Designing a minibinder for a TetR family regulator

The surface we are looking at is a largely helical patch on a TetR family transcriptional regulator from Bacillales, where aromatic and aliphatic side chains lie among glutamates and lysines. A three-helix minibinder of 63 residues covers it.

Here is the target: MYIVRDNFPVQSFASSMSSASKGAPSFHNKFIAFLIEEFKDEMDKVKNKGLSEDVIVKFAANAYVGVLVSWLKEGMPSSPDIMAKELGILLERIV

And here is the starting binder: MSEDEAFEKLKEIIKKHKKIFKENYGSSFGALQFLAKEIAGDEGEEDVESLSKEEREIILSLL

Here is the predicted structure of the unmutated complex.
Amino acid sequence: MYIVRDNFPVQSFASSMSSASKGAPSFHNKFIAFLIEEFKDEMDKVKNKGLSEDVIVKFAANAYVGVLVSWLKEGMPSSPDIMAKELGILLERIV
Amino acid sequence: MSEDEAFEKLKEIIKKHKKIFKENYGSSFGALQFLAKEIAGDEGEEDVESLSKEEREIILSLL
């Protein structure tokens, strides 16, 4: 039985994630690599003059995933709309 | 459904949002907000197909 996402219990989701290291290492690397390439495409070269572009996009990609995963593990304490907007603003300020 | 298929769909969705944002606003950074919304299971824009529940659950299990 699929539980409709709008009514999905946060505790059930957290329990399913707690018993082992979640995610395969190769997927994590693929996801980070995808974000790095997307951020390189959007890089504001004037704003980031004097900084390594490679370091900036790696920083942003890892921070993005870290914040997203943390938010999911906490049971989505803010709405998805708010989280998405805040992550978008942070990315625009950093990249 | 495979893990690779779910991930390819997510990438496709985000690229579509980026194209729309770039065309309308000259920048596509705002489209990256839909990455978090897709993973969280929130409904996206009507012009872009969202992840299925199965696709989202696969991606969540890998994060």
């Amino acid at each position: 039985m699929y539980i409709v996402r709008d009514n999905f219990p946060v505790q059930s989701f957290a329990s399913s994630m707690s018993s082992a290291s979640k995610g395969a290492p190769s997927f994590h690397n693929k996801f980070i690599a995808f974000l790095i390439e997307e951020f390189k495409d959007e890089m504001d070269k004037v704003k980031n003059k004097g900084l390594s572009e490679d370091v900036i996009v790696k920083f942003a990609a890892n921070a993005y995933v870290g914040v997203l995963v943390s938010w999911l593990k906490e049971g989505m304490p803010s709405s998805p709309d708010i989280m998405a907007k805040e992550l978008g603003i942070l990315l625009e300020r950093i990249v | 459904m495979s893990e690779d298929e779910a991930f390819e769909k997510l990438k496709e969705i985000i690229k579509k949002h980026k194209k729309i944002f770039k065309e309308n606003y000259g920048s596509s950074f705002g489209a990256l907000q839909f990455l978090a919304k897709e993973i969280a299971g929130d409904e996206g824009e009507e012009d872009v197909e969202s992840l299925s529940k199965e696709e989202r659950e696969i991606i969540l299990s890998l994060l």

Every structure and binding verdict here comes from computation, with no experiment behind it. Each variant modifies the best binder so far, which we will call the incumbent.

1. We begin with p.Ile39Val and p.Leu63Gln. Ile39, in helix 2, rests on target Leu72, and the terminal Leu63 on target Phe27 and Phe31. At a quick pass, the pair seems to hurt predicted binding badly. No reliable arrangement of the complex emerges. Both substitutions remove hydrophobic surface, so either could be responsible.

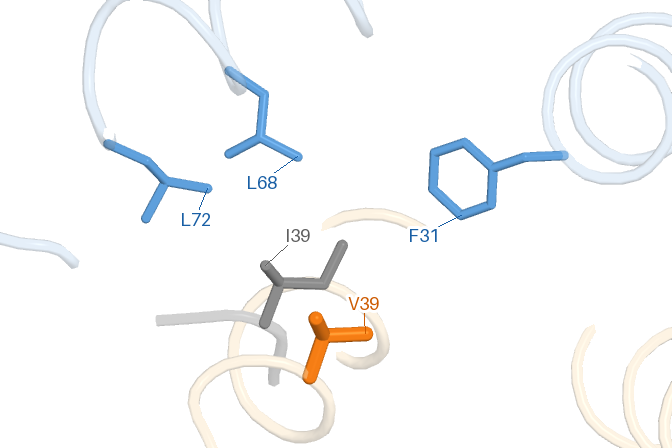
With old side chains gray, new ones orange and target residues blue, p.Ile39Val is overlaid on the earlier pose near Phe31, Leu68 and Leu72. Here and below, any dashes link polar atoms that lie close in one sampled model; the text follows the consensus of the predictions, so the two can differ.

2. Next come p.Ser28Tyr and p.Gly41Gln. Ser28, in helix 2, hydrogen-bonds to target Glu42, while loop residue Gly41 has no lasting contact. Note that the pair is expected to weaken the complex. Tyr28 lies against Glu42 without those hydrogen bonds, which may be the cost, and Gln41 finds no partner.

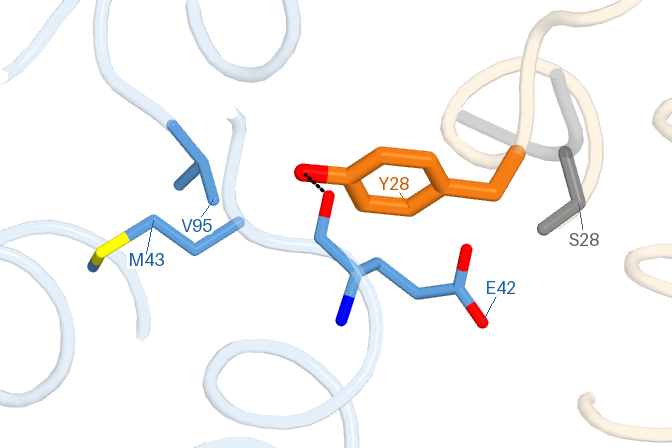
Here is p.Ser28Tyr beside target Glu42, Met43 and Val95.

3. Now take p.Ala36Pro and p.Asp42Glu. Ala36, in helix 2, touches target Ala84; loop residue Asp42 touches target Pro80, near the similarly charged Asp81. Relative to the incumbent, this variant is predicted to bind about equally, so we leave it behind. Pro36 additionally reaches target Leu68, Trp71 and Met83, and binder Glu42 keeps Pro80. Losses elsewhere, including binder Ala40 leaving Trp71, may offset the gains.

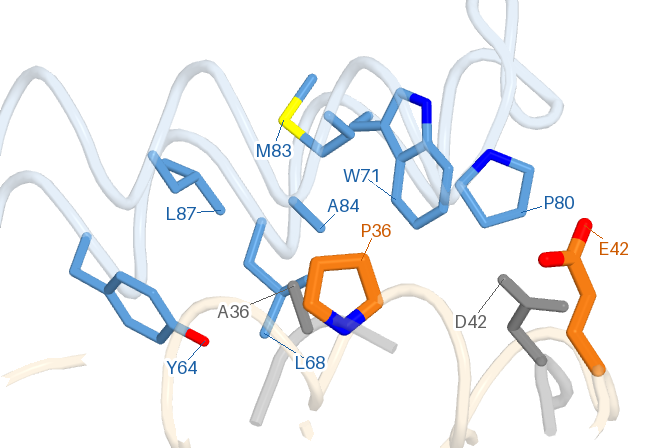
We see p.Ala36Pro and p.Asp42Glu with target Leu68, Trp71, Pro80 and Ala84.

4. In helix 1, p.Asp4Glu lengthens a residue that forms a salt bridge with target Lys30. The resulting binder is modelled as comparable to the incumbent, which stays. Glu4 only grazes Lys30, suggesting that this bridge contributes little.

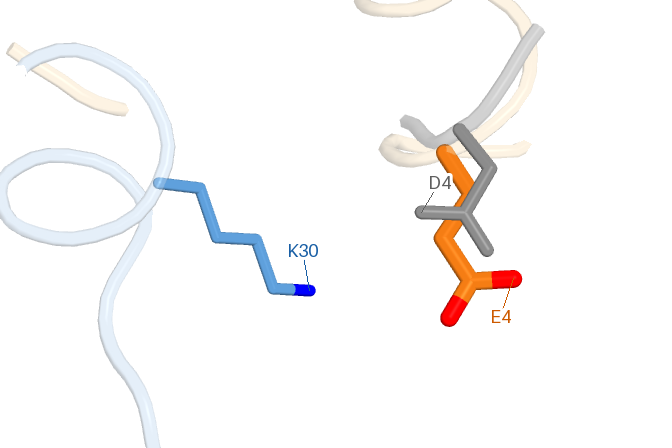
This is p.Asp4Glu next to target Lys30.

5. Consider p.Leu10Val with p.Phe29Leu. Leu10, in helix 1, just brushes target Phe31; Phe29, in helix 2, contacts target Glu42, Leu91, Glu92 and Val95. On a first look, predicted binding suffers. Val10 settles against Phe31, Leu29 trades Glu92 for target Phe39, and binder Lys18 loses its hydrogen bond to the backbone of target Glu38. These mixed changes offer no clear explanation.

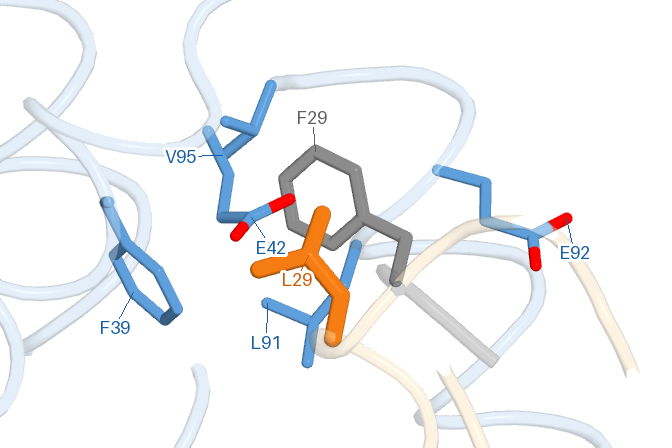
Target Phe39, Glu42, Leu91, Glu92 and Val95 appear with p.Phe29Leu.

6. Here p.Phe29Tyr alters that same ring beside target Leu91 and Val95, while p.Gly41Ile replaces the unengaged loop glycine. We expect a weaker complex from this pair. The binder cannot be placed with confidence. A hydroxyl may suit those nonpolar neighbours poorly, or the loop may need glycine's flexibility.

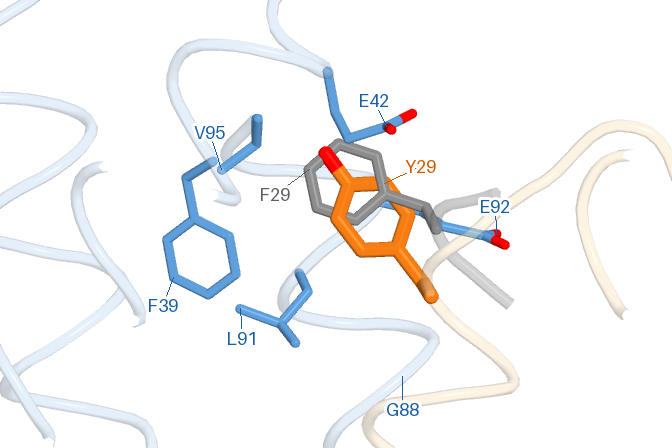
We see p.Phe29Tyr among target Phe39, Glu42, Leu91 and Val95.

7. Next are p.Ala40Lys and p.Leu60Ser. Ala40, in helix 2, sits against target Trp71 and Pro80, and Leu60, in helix 3, against target Leu72. Compared with the incumbent, predicted binding is worse. The docking is uncertain, but adding a long charged side chain or removing a leucine could each spoil nonpolar packing.

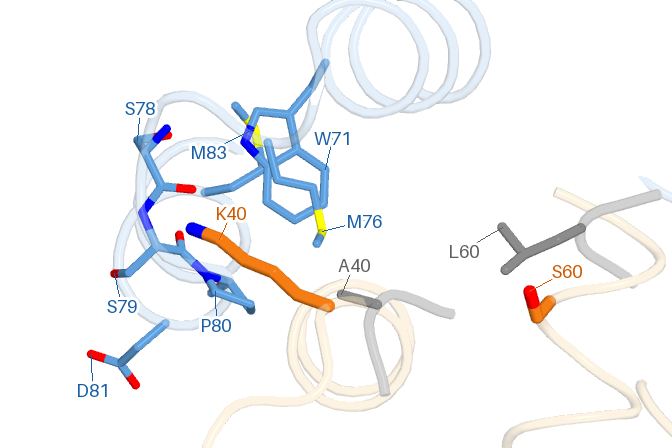
Overlaid on the earlier pose, p.Ala40Lys and p.Leu60Ser appear with target Trp71, Met76 and Pro80.

8. With p.Phe7His we change a helix 1 ring that touches target Phe27, Lys30, Phe31 and Phe34. This binder is a weaker predicted hit than the incumbent. It has no dependable bound position; histidine is probably too polar for that cluster of phenylalanines.

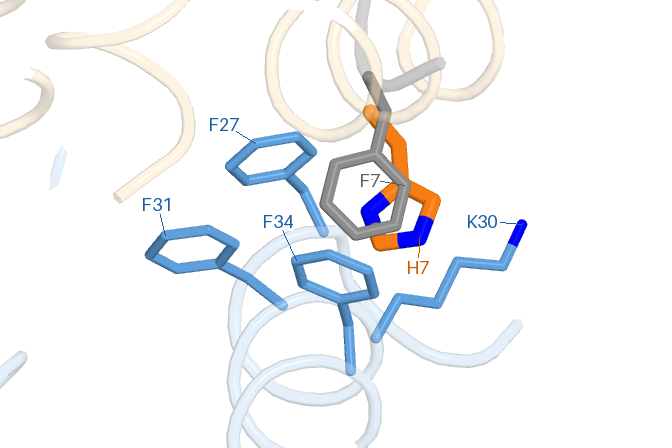
Here is p.Phe7His with target Phe27, Lys30, Phe31 and Phe34.

9. Now p.Leu63Gln comes alone, replacing the terminal contact with target Phe27 and Phe31. At a glance, it seems to damage predicted binding severely. Again the placement is unresolved. This substitution suffices for a loss like that in variant 1, probably because an amide cannot replace leucine against aromatic rings. The separate effect of p.Ile39Val remains unknown.

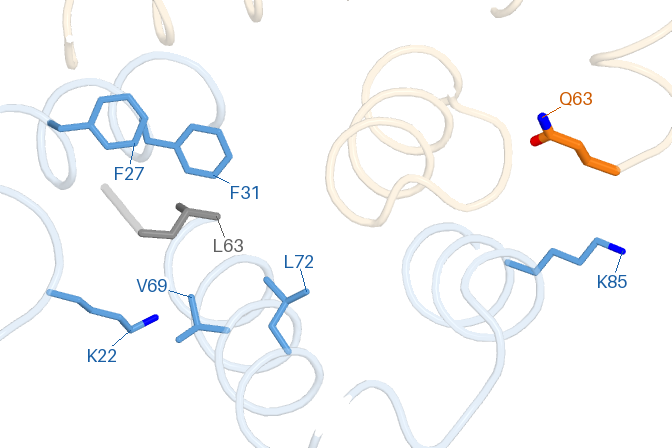
Laid onto the earlier pose, p.Leu63Gln appears with target Phe27, Phe31, Val69 and Leu72.

10. Take p.Lys18Arg with p.Leu63Asn. Lys18, in helix 1, forms salt bridges with target Glu38, Asp41 and Glu42, and Leu63 meets target Phe27 and Phe31. Note that the complex is expected to weaken greatly. No trustworthy pose results. Since arginine keeps the positive charge, another amide at position 63 is the likelier cause, though it is not isolated here.

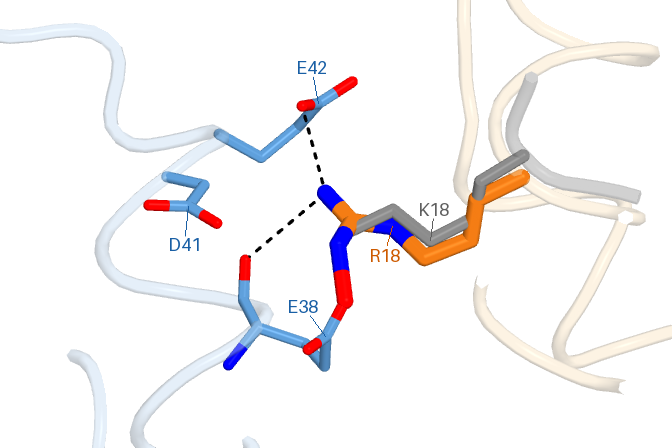
This is p.Lys18Arg beside target Glu38, Asp41 and Glu42.

11. With p.Phe29Val we return to the ring against target Glu42, Leu91, Glu92 and Val95. Relative to the incumbent, this variant is predicted to bind better, and we carry it forward. Val29 keeps those partners and adds target Phe39. A compact, branched side chain may simply fit more comfortably, although the earlier leucine and tyrosine each came with a second substitution.

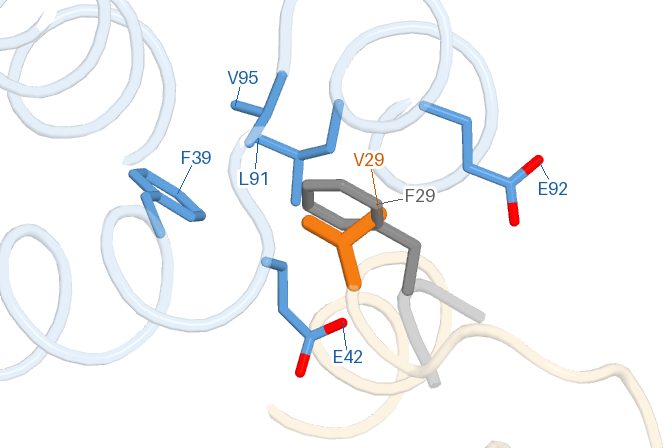
We see p.Phe29Val among target Phe39, Glu42, Leu91, Glu92 and Val95.

12. Staying in helix 2, we have p.Leu32Ala and p.Gln33Glu. Leu32 contacts target Leu35 and Leu91, and its backbone hydrogen-bonds to target Tyr64; Gln33 touches target Ala84. This binder is computed to be a far weaker hit than the incumbent. The pose shifts, with Ala32 holding Tyr64 but losing both leucines, while Glu33 stays on Ala84. Lost hydrophobic bulk is a plausible cause, and the new charge may contribute.

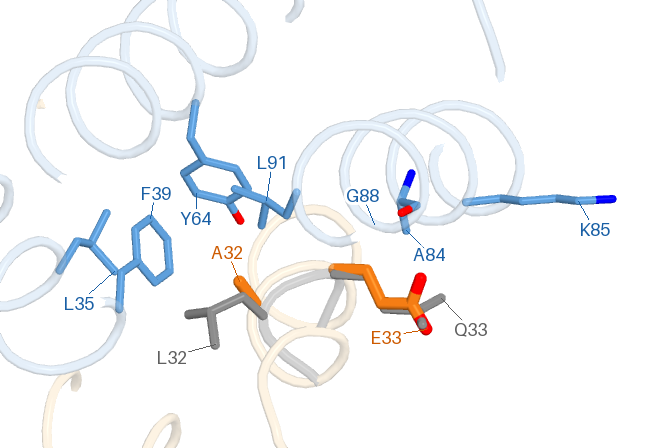
Target Leu35, Tyr64, Ala84 and Leu91 appear with p.Leu32Ala and p.Gln33Glu.

13. Next, p.Ala40Tyr replaces the methyl group against target Trp71 and Pro80. A quick reading shows predicted binding falling sharply. No convincing complex forms in the model. Together with the lysine variant, this suggests there is room only for a small residue.

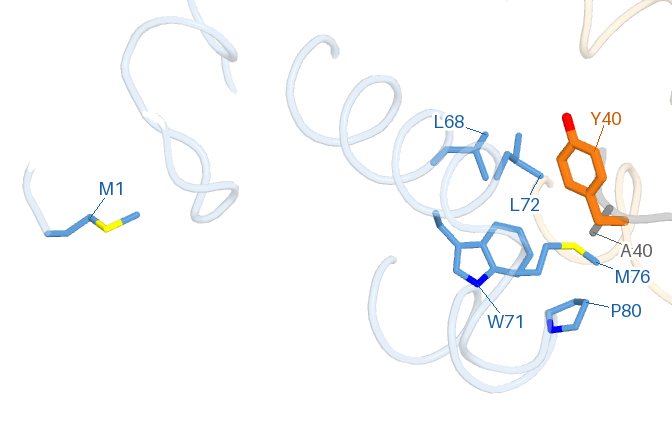
Here is p.Ala40Tyr with target Trp71, Leu72, Met76 and Pro80.

14. Next door, p.Ile39Arg changes the residue resting on target Leu72. It is expected to weaken the complex substantially. The binding geometry is left uncertain; a long, charged side chain may disrupt either this nonpolar contact or the binder's own packing.

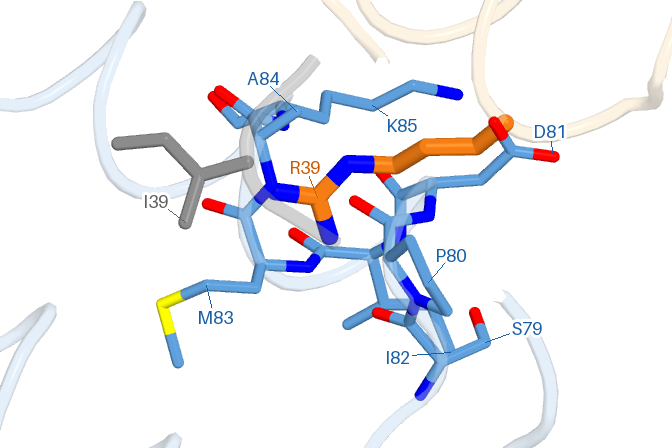
Overlaid on the earlier pose, p.Ile39Arg appears with target Pro80, Asp81, Met83 and Ala84.

15. Consider p.Lys11Met and p.Ala36Phe. Lys11, in helix 1, leans on target Phe34; Ala36 touches target Ala84, with a backbone hydrogen bond to target Tyr64. Against the incumbent, the variant is predicted to bind worse. Met11 adds target Phe31, and Phe36 reaches target Leu68, Trp71, Met83 and Leu87. But the binder moves, and its Phe7 and Val29 lose contacts, so the extra bulk may displace useful packing.

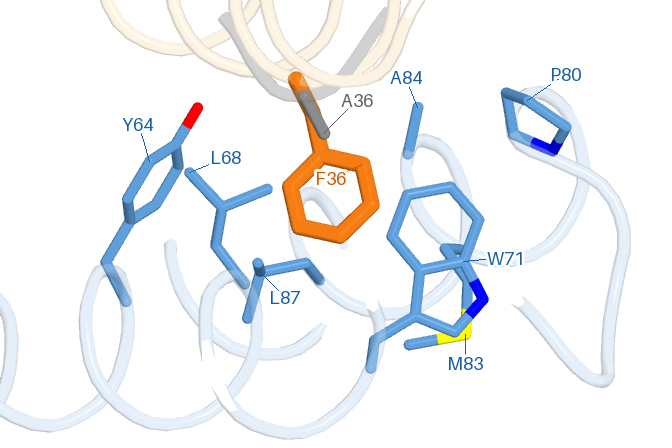
This is p.Ala36Phe among target Tyr64, Leu68, Trp71, Met83 and Leu87.

16. Now come p.Ser28Leu and p.Lys37Leu, both in helix 2. Ser28 hydrogen-bonds to target Glu42; Lys37 forms a salt bridge with target Asp81 and touches Ala84. This binder is a far stronger predicted hit and becomes the incumbent. Leu28 lies against target Glu38, Phe39 and Glu42, keeping the backbone hydrogen bond, while Leu37 covers target Pro80 and Ala84. The pose shifts, bringing binder Ala6 and Leu10 onto target Phe27. Broader nonpolar packing probably outweighs the lost polar contacts, though we cannot credit either leucine alone.

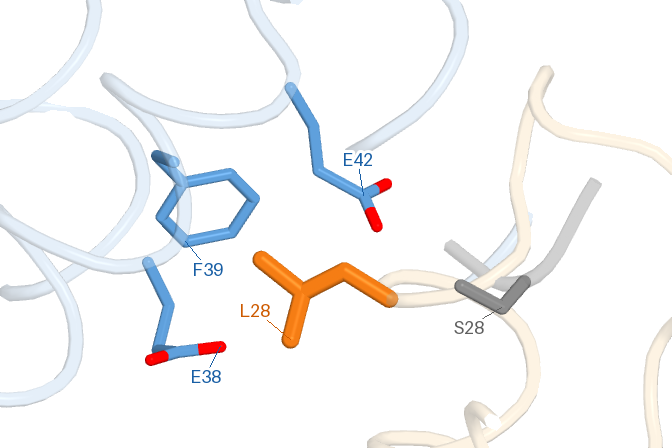
With the old binder laid onto the new pose, p.Ser28Leu appears beside target Glu38, Phe39 and Glu42.

17. Take p.Tyr25Asn with p.Leu62Gly. Loop residue Tyr25 has no persistent target contact, while Leu62, in helix 3, rests on target Phe27. On a quick pass, predicted binding suffers heavily. Asn25 remains unengaged, Gly62 only skims target Ala24, Phe27 and His28, and binder Ala6 leaves Phe27. Uncovering that ring may explain the loss, though the loop change could also matter.

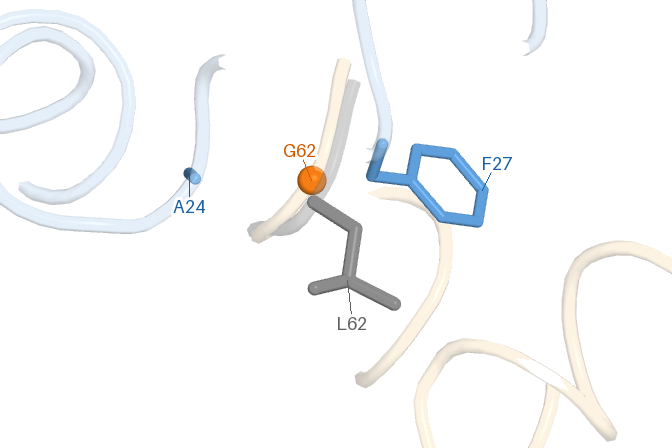
The old binder is overlaid on the new pose to show p.Leu62Gly near target Ala24 and Phe27.

18. With p.Tyr25Pro, only that unengaged loop residue changes. Note that it is expected to weaken the complex. The backbone of Pro25 hydrogen-bonds to target Tyr64, but the binder adopts a different pose. Proline may reshape the loop, or the tyrosine may support the binder's fold.

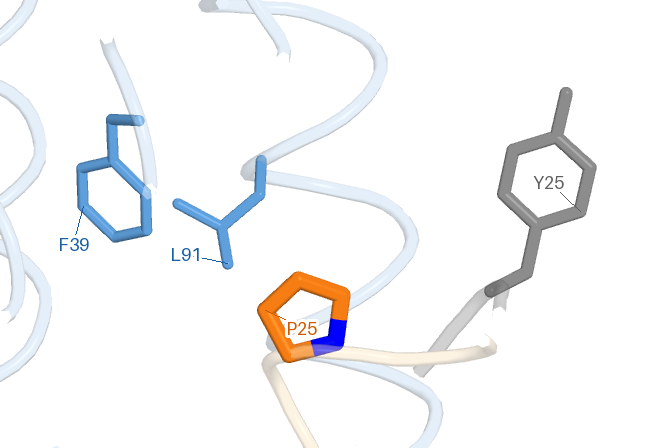
Here p.Tyr25Pro appears with target Phe39 and Leu91, the old binder laid onto the new pose.

The best design is therefore variant 16, which carries p.Ser28Leu, p.Phe29Val and p.Lys37Leu and is predicted to bind far better than the start, with a confidently modelled interface.

Its sequence is: MSEDEAFEKLKEIIKKHKKIFKENYGSLVGALQFLALEIAGDEGEEDVESLSKEEREIILSLL

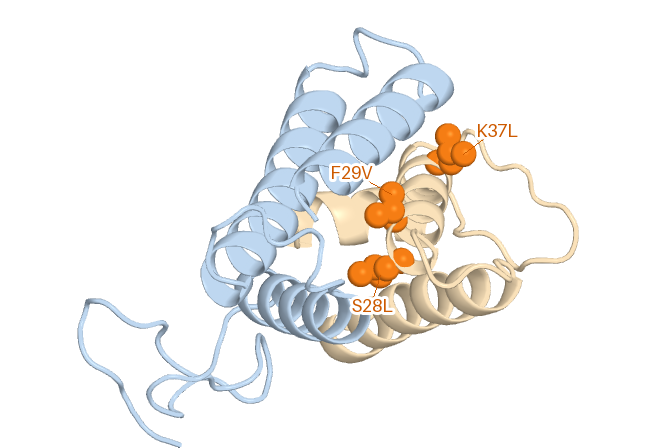
The whole final complex shows the target in pale blue and the binder in pale orange, with side chains that differ from the start as orange spheres.

So what does this target want? The predictions favor hydrophobic side chains of well-matched size. The target's Phe27, Phe31 and Phe34 cluster is covered by binder Phe7, Leu62 and Leu63, supported by Leu10 and Ile14. Along helix 2, they favor compact Val29 and full-sized Leu32 against target Leu91, the combination of Leu28 near target Phe39 and Leu37 near target Pro80, and a small Ala40 against target Trp71. The salt bridges from binder positions 4 and 37 appear dispensable.

They argue against polar replacements at binder positions 7 and 63, arginine at 39, bulk at 40 and proline at 25. On the less direct evidence of paired substitutions, they also discourage trimming the leucines at 32, 60 and 62, or placing a large ring at 36. Extra contacts alone do not guarantee better predicted binding, so favor nonpolar side chains that fit the space available.